The starting design is a nanobody set against the arginine biosynthesis bifunctional protein ArgJ from Spirochaetota, possibly a single domain of it.

Target sequence: MAKKIAGDGEGATHLIECNVCGAKNDEVARNLAKSVISSSLVKAAFFGKDANWGRILCAMGYSGELFTQSGTSVFFDSGAGEIEVFHKGVPLDFDEPKAKEILGETEVRIRIELEDGKGKGTAWGCDLTYDYVKINGDYRT

Starting nanobody: QVQLQESGGGLVQPGGSLRLSCAASGTISLYMFMGWYRQAPGKERELVASILFEDSIYYAESVEGRFTISRDNVKNTLYLQMNSLKPEDTAMYYCRDFADRSWGQGTQVTVSS

The predicted pose of the binder on its target:
Amino acid sequence: MAKKIAGDGEGATHLIECNVCGAKNDEVARNLAKSVISSSLVKAAFFGKDANWGRILCAMGYSGELFTQSGTSVFFDSGAGEIEVFHKGVPLDFDEPKAKEILGETEVRIRIELEDGKGKGTAWGCDLTYDYVKINGDYRT
Amino acid sequence: QVQLQESGGGLVQPGGSLRLSCAASGTISLYMFMGWYRQAPGKERELVASILFEDSIYYAESVEGRFTISRDNVKNTLYLQMNSLKPEDTAMYYCRDFADRSWGQGTQVTVSS
């Protein structure tokens, strides 16, 4: 349901899914996922095919929800594969070209694993793309 | 773009202390997730400590109990207090803003007997 709606955004280059597991409870997991998907900085990173775990962690922090950084791991996956970029509080020196390939697909998943409990949640959205702004600007002038 | 400038490095005897500073400036950023890395000659850059917001802190095992990371949110300045320094702490120390993926130029710390 939400996946189809998010995919209809004008100028979007990505349908983005954020899965959170291991949160204290489902409400926390959903709020974390919603914060990540709603972040303008995260959306801008997707536009640039930048596997930016730093912006994801910041978005999680801005959610107002509590979580344990040292138990947090972050993955990206798509039809082009999967890559871990942040592992239990430590940034990984990941394969940047592979991450760019993964983020080059039209459907990309952010998977966030926590160690705070058994809570699960998912949110969907799309990036804000240069093409979207250009298309709207062209038609309005 | 975030601009980062480290300072406070120098030459110190084993057992000594230094306090590193990293002033952040430039394009709009919240500077909420930052860290210190170090790189010894011939080695890869390694994470030493990081701080997310006020109190979510990570330390590498090799420095835990000796180093303290902190941040002044008003001045957008990151600190690393280094106590009980050892020769193996000798390295170029770099500040990093994780959301902007920015690095500073580094400040040299040399611990020699």
């Amino acid at each position: 349901m939400a996946k189809k709606i998010a995919g209809d955004g004008e100028g979007a280059t990505h349908l983005i899914e954020c899965n959170v597991c291991g949160a204290k409870n489902d409400e926390v997991a959903r709020n974390l996922a919603k914060s990540v998907i709603s972040s303008s900085l995260v959306k801008a990173a997707f536009f640039g095919k930048d596997a930016n775990w730093g912006r994801i962690l910041c978005a999680m922090g801005y959610s107002g929800e509590l979580f344990t950084q040292s138990g947090t791991s972050v993955f990206f996956d798509s039809g082009a594969g999967e890559i871990e970029v942040f592992h239990k509080g430590v940034p990984l020196d990941f394969d940047e070209p592979k991450a760019k390939e993964i983020l080059g697909e039209t459907e990309v998943r952010i998977r966030i694993e926590l160690e705070d409990g058994k809570g699960k949640g998912t949110a969907w959205g799309c990036d804000l793309t240069y093409d979207y702004v250009k298309i709207n600007g062209d038609y309005r002038t | 773009q975030v601009q980062l400038q480290e300072s406070g490095g120098g030459l110190v005897q084993p057992g000594g202390s230094l306090r590193l500073s990293c002033a952040a400036s430039g394009t709009i950023s919240l500077y909420m997730f930052m860290g210190w890395y170090r790189q010894a000659p011939g080695k890869e850059r390694e994470l030493v400590a990081s701080i997310l917001f006020e109190d979510s802190i990570y330390y590498a095992e090799s420095v835990e109990g000796r180093f303290t990371i902190s941040r002044d949110n008003v001045k957008n300045t990151l600190y690393l207090q280094m106590n009980s320094l050892k020769p193996e702490d000798t390295a170029m120390y770099y500040c990093r803003d994780f959301a902007d993926r920015s690095w500073g130029q580094g400040t040299q710390v040399t611990v020699s007997s």

Numbering runs sequentially along each chain, following no antibody scheme. The binder's Phe33 (CDR1), Leu52 and Phe53 (CDR2), and Phe98 (CDR3) cover a largely hydrophobic, helical patch that includes the target's Trp53, Leu57 and Tyr62. Nearby, the binder's Arg101 forms salt bridges with the target's Asp50 and Glu96. All structures and binding changes here are computed, and none has been checked by measurement.

What does Phe98→Tyr do in CDR3? It brings a large predicted loss against the starting design. The ring still rests on the target's Trp53 and now also reaches Pro91, so the contacts do not explain the drop.

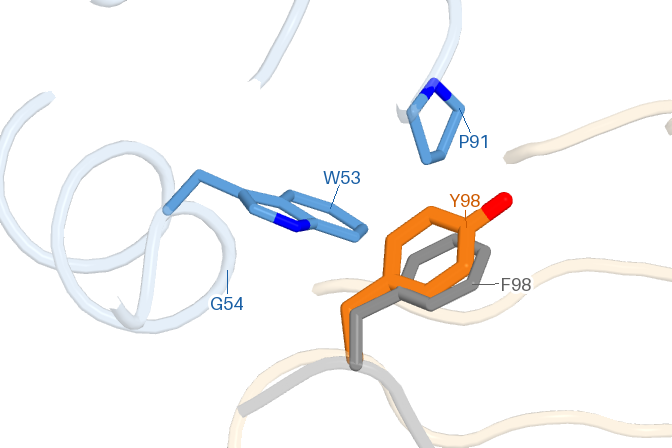
Phe98→Tyr beside the target's Trp53 and Pro91, with the old side chain gray, the new one orange and target residues blue. Each close-up shows one of several predicted models, with close polar atoms joined by dashes; the text counts only contacts that most of the models share.

How does Arg101→Ile fare, also in CDR3? This design is far less likely to bind, by the model. Arginine pairs with the target's Asp50 and Glu96 and leans on Asn52. Isoleucine has no charge to offer those acids, and the design finds no reliable pose.

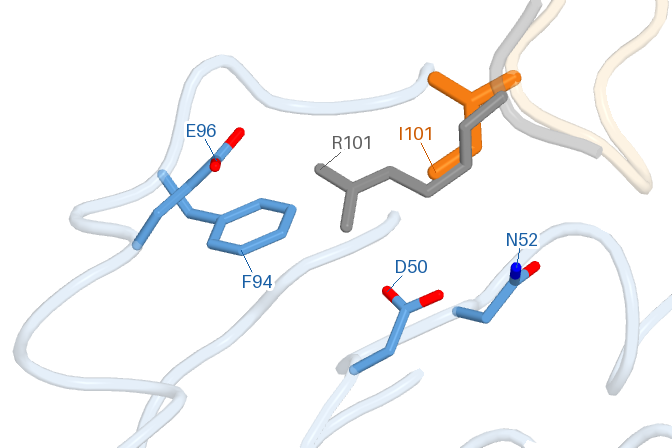
Arg101→Ile near the target's Asp50, Asn52 and Glu96.

And Arg101→Gly? It is predicted to weaken binding greatly, and the binder's placement is again uncertain. Since a greasy side chain and an absent one both do poorly, the missing salt bridges are the likely common cause.

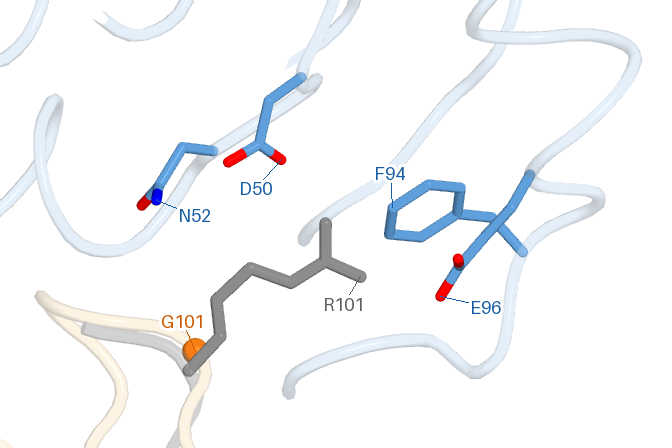
Arg101→Gly with the target's Asp50, Phe94 and Glu96.

What follows from Phe33→His in CDR1? The design is predicted to bind much worse. Phenylalanine touches the target's Trp53, Gly54, Leu57, Gln69 and Phe86, whereas histidine keeps only Gly54 and Leu57. The binder shifts, its Tyr31 gaining contacts while CDR2 loses some. A smaller, more polar ring probably suits this hydrophobic surface poorly.

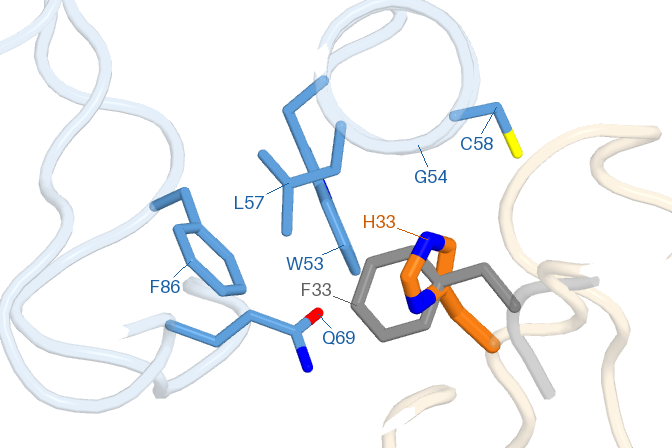
Phe33→His among the target's Trp53, Gly54, Leu57 and Phe86.

What is the effect of Leu52→Thr in CDR2? The predicted loss is large. Leucine lies against the target's Leu57, Phe67 and Gln69, but with threonine no dependable pose emerges. The shorter, partly polar side chain may be unable to fill that space.

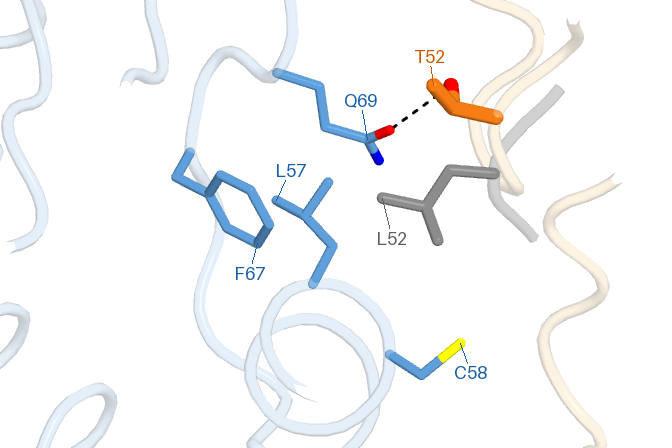
Leu52→Thr beside the target's Leu57, Phe67 and Gln69.

Where does Tyr58→Val, at the end of CDR2, leave the binder? It is predicted to bind better, and this design becomes the current lead. Tyrosine sits on the target's Val90, while valine meets Gln69 and Ser70, and the binder's Leu47 leaves the target's Pro91. A compact side chain may let this edge settle more comfortably.

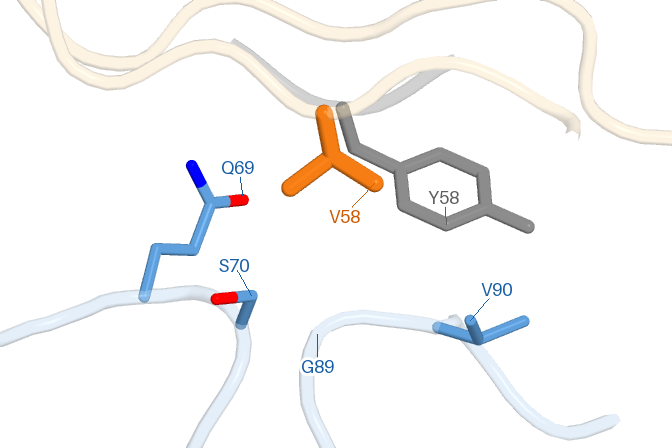
Tyr58→Val with the target's Gln69, Ser70 and Val90.

What happens with Ala99→Asp in CDR3? Binding is predicted to weaken, so the current lead stays. Alanine's backbone hydrogen-bonds to the target's Asn52 and Arg55. Aspartate trades the backbone bond to Arg55 for a salt bridge and adds a bond to Asn52. However, the pose moves and the binder's Phe33 leaves the target's Trp53, Leu57 and Gln69, which may cost more than the charge pair returns.

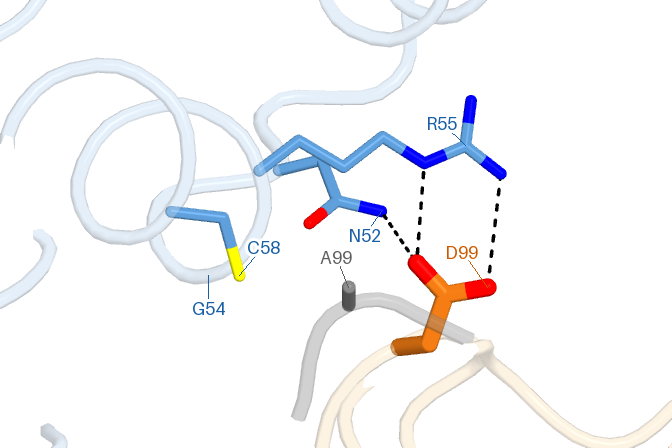
Ala99→Asp near the target's Asn52 and Arg55.

How does Leu52→Trp + Ile57→Phe + Phe98→Tyr compare with the current lead? It is much less likely to bind, by the model. Beforehand, Leu52 contacts the target's Leu57 and Phe67, Ile57 grazes Gln69, and Phe98 rests on Trp53. Afterward there is no trustworthy pose. Crowding is plausible, but the loss cannot be assigned to any one edit.

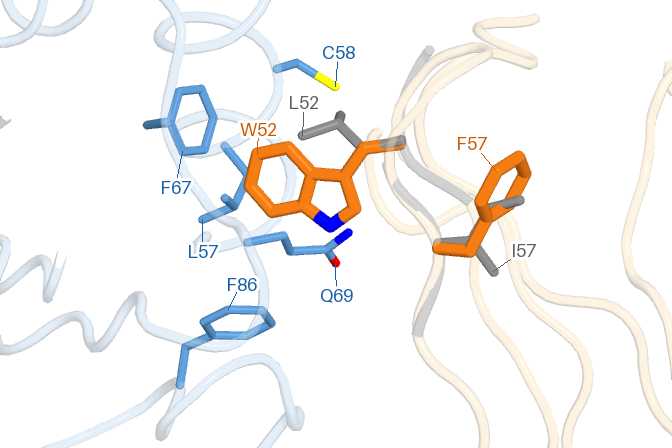
Leu52→Trp + Ile57→Phe laid onto the earlier design's pose, near the target's Leu57, Phe67 and Gln69.

What about Val58→Asn? The result is a predicted loss, and valine stays. Asparagine gives up the packing against the target's Gln69 and Ser70 for a hydrogen bond to the backbone of Gly89. That bond may not repay the cost of drawing an amide out of water.

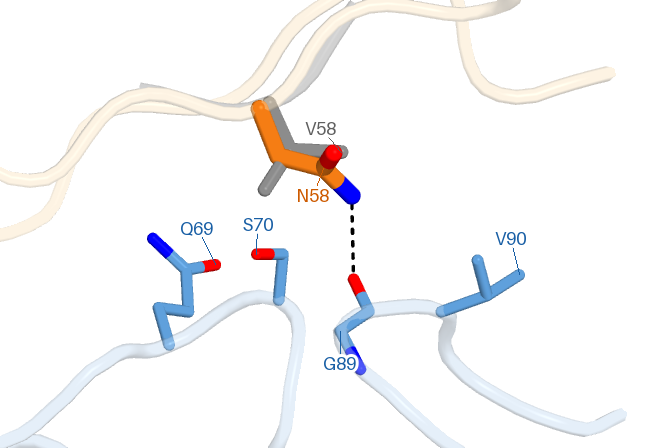
Val58→Asn with the target's Gln69, Ser70 and Gly89.

What comes of Leu30→Phe + Phe98→Tyr + Ala99→Val, spanning CDR1 and CDR3? The combination is predicted to strengthen binding and becomes the current lead. Leu30 only brushes the target's Leu41, whereas Phe30 lies on Tyr62. Tyr98 spans the target's Trp53 and Pro91, and Val99 keeps the backbone bonds to Asn52 and Arg55.

The pose shifts too: the binder's Tyr31 settles on the target's Cys58, Gly61 and Tyr62, while Phe33 leaves Trp53, Gln69 and Phe86. No single edit can take the credit. Tyr98 alone was a large predicted loss in the starting design, so its effect may depend on its surroundings, or the other edits may outweigh it.

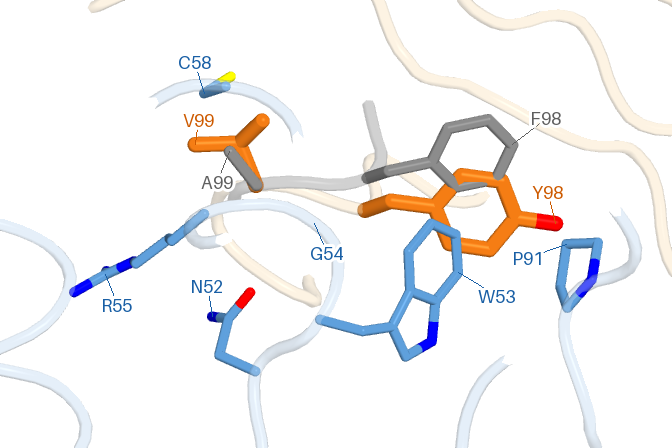
Ala99→Val + Phe98→Tyr beside the target's Asn52, Trp53, Arg55 and Pro91.

What does Ser56→Gly do in CDR2? It gives a predicted gain and is carried into the current lead. Serine touches and hydrogen-bonds to the target's Gln69, and glycine bonds to the same residue through its backbone. Glycine's flexibility may let the loop present that backbone at a better angle.

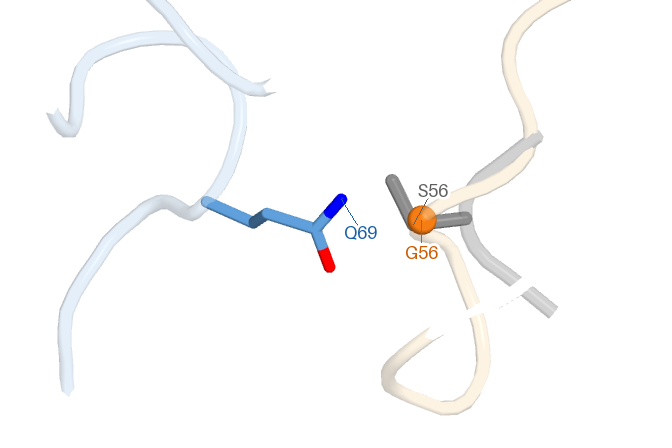
Ser56→Gly next to the target's Gln69.

How does Phe53→Leu in the same loop turn out? The design is less likely to bind, by the model, and the edit is dropped. Leucine retains contact with the target's Phe67 and Gln69, including the backbone bond to Gln69, but loses Leu57 and Gly61. The broader ring seems necessary to reach across to that helix.

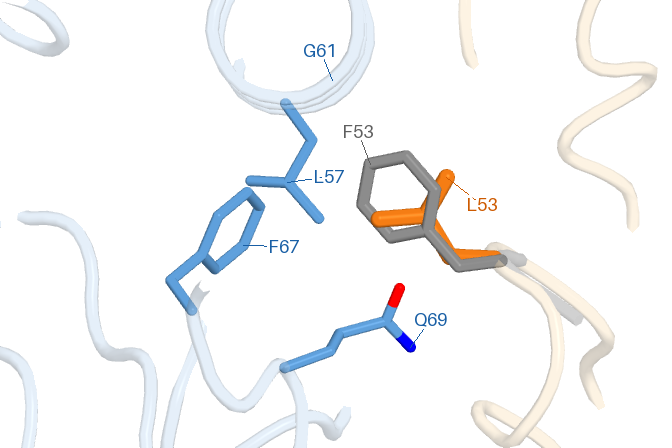
Phe53→Leu among the target's Leu57, Gly61, Phe67 and Gln69.

What is the result of Leu52→Gly? It is predicted to weaken binding sharply. In the current lead, leucine nestles against the target's Trp53, Gln69 and Phe86, whereas glycine scarcely reaches Gln69. The binder's neighboring Phe53 also loses packing against the target's Leu57 and Gln69, suggesting that leucine both fills a space and supports the loop.

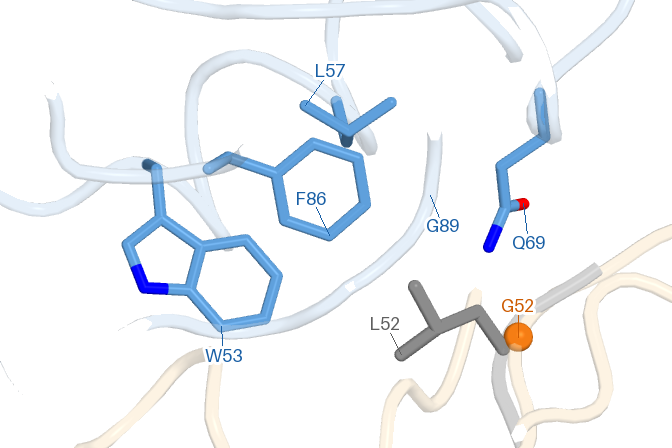
Leu52→Gly with the target's Trp53, Gln69 and Phe86.

What does Arg96→Lys do at the base of CDR3? Predicted binding is essentially unchanged, and the current lead keeps arginine. That side chain only skims the target's Glu96, and lysine makes no lasting contact, so little seems to be at stake.

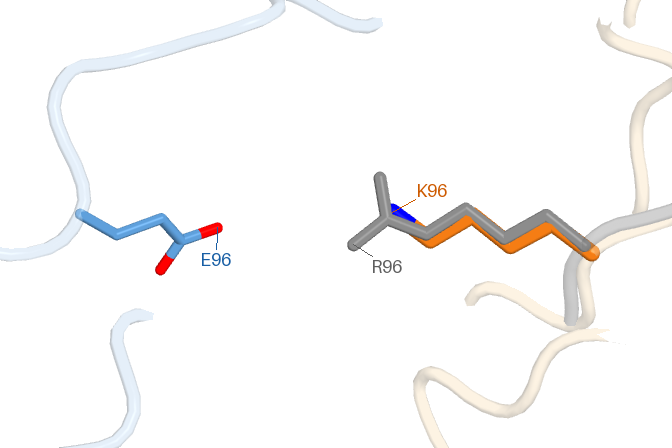
Arg96→Lys near the target's Glu96.

How does Leu52→Tyr fare? It is predicted to bind far worse and is not kept. Tyrosine preserves the contacts with the target's Trp53, Gln69 and Phe86, adds Pro91, and hydrogen-bonds to the backbone of Gly89. These contacts do not account for the loss. Together with threonine and glycine, the result suggests a site particular about size and shape.

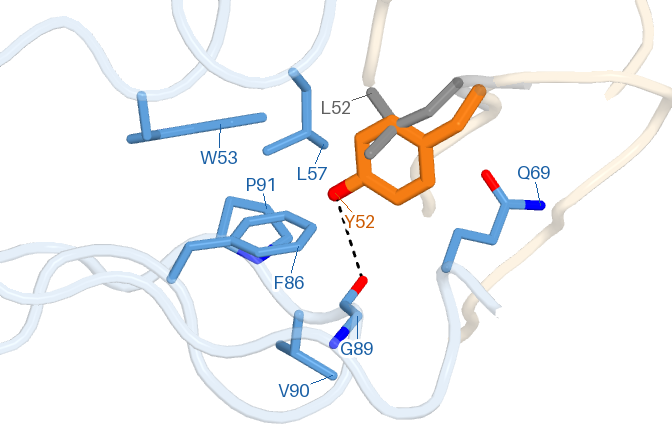
Leu52→Tyr among the target's Trp53, Phe86, Gly89 and Pro91.

The best design overall carries Leu30→Phe + Ser56→Gly + Tyr58→Val + Phe98→Tyr + Ala99→Val. It is predicted to bind far better than the start, with a confidently modelled interface.

Final nanobody: QVQLQESGGGLVQPGGSLRLSCAASGTISFYMFMGWYRQAPGKERELVASILFEDGIVYAESVEGRFTISRDNVKNTLYLQMNSLKPEDTAMYYCRDYVDRSWGQGTQVTVSS

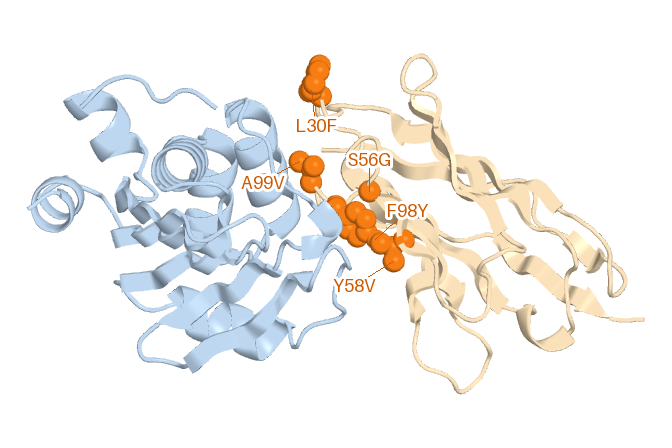
The whole final complex, with the target pale blue, the binder pale orange and side chains that differ from the start as orange spheres.

For this target, the predictions favor close hydrophobic packing beside a charged anchor. The binder's Phe33 and Phe53 cover the helix around the target's Leu57, and its Leu52 fits against Trp53 and Phe86. The anchor is the binder's Arg101, paired with the target's Asp50 and Glu96.

Around this core, they favor glycine at binder position 56 for a backbone bond to the target's Gln69, and compact valine at 58, which ends up against the target's Val90. The binder's Phe30, Tyr98 and Val99 are supported only as a set, in a pose that puts its Tyr31 on the helix and preserves position 99's backbone bonds.

The predictions argue against removing the charge at binder position 101, replacing the phenylalanines at 33 and 53 with smaller side chains, or swapping Leu52 for something shorter or bulkier. Asparagine at 58 and aspartate at 99 are also disfavored: an added hydrogen bond or salt bridge is no assurance of a predicted gain when packing is given up for it.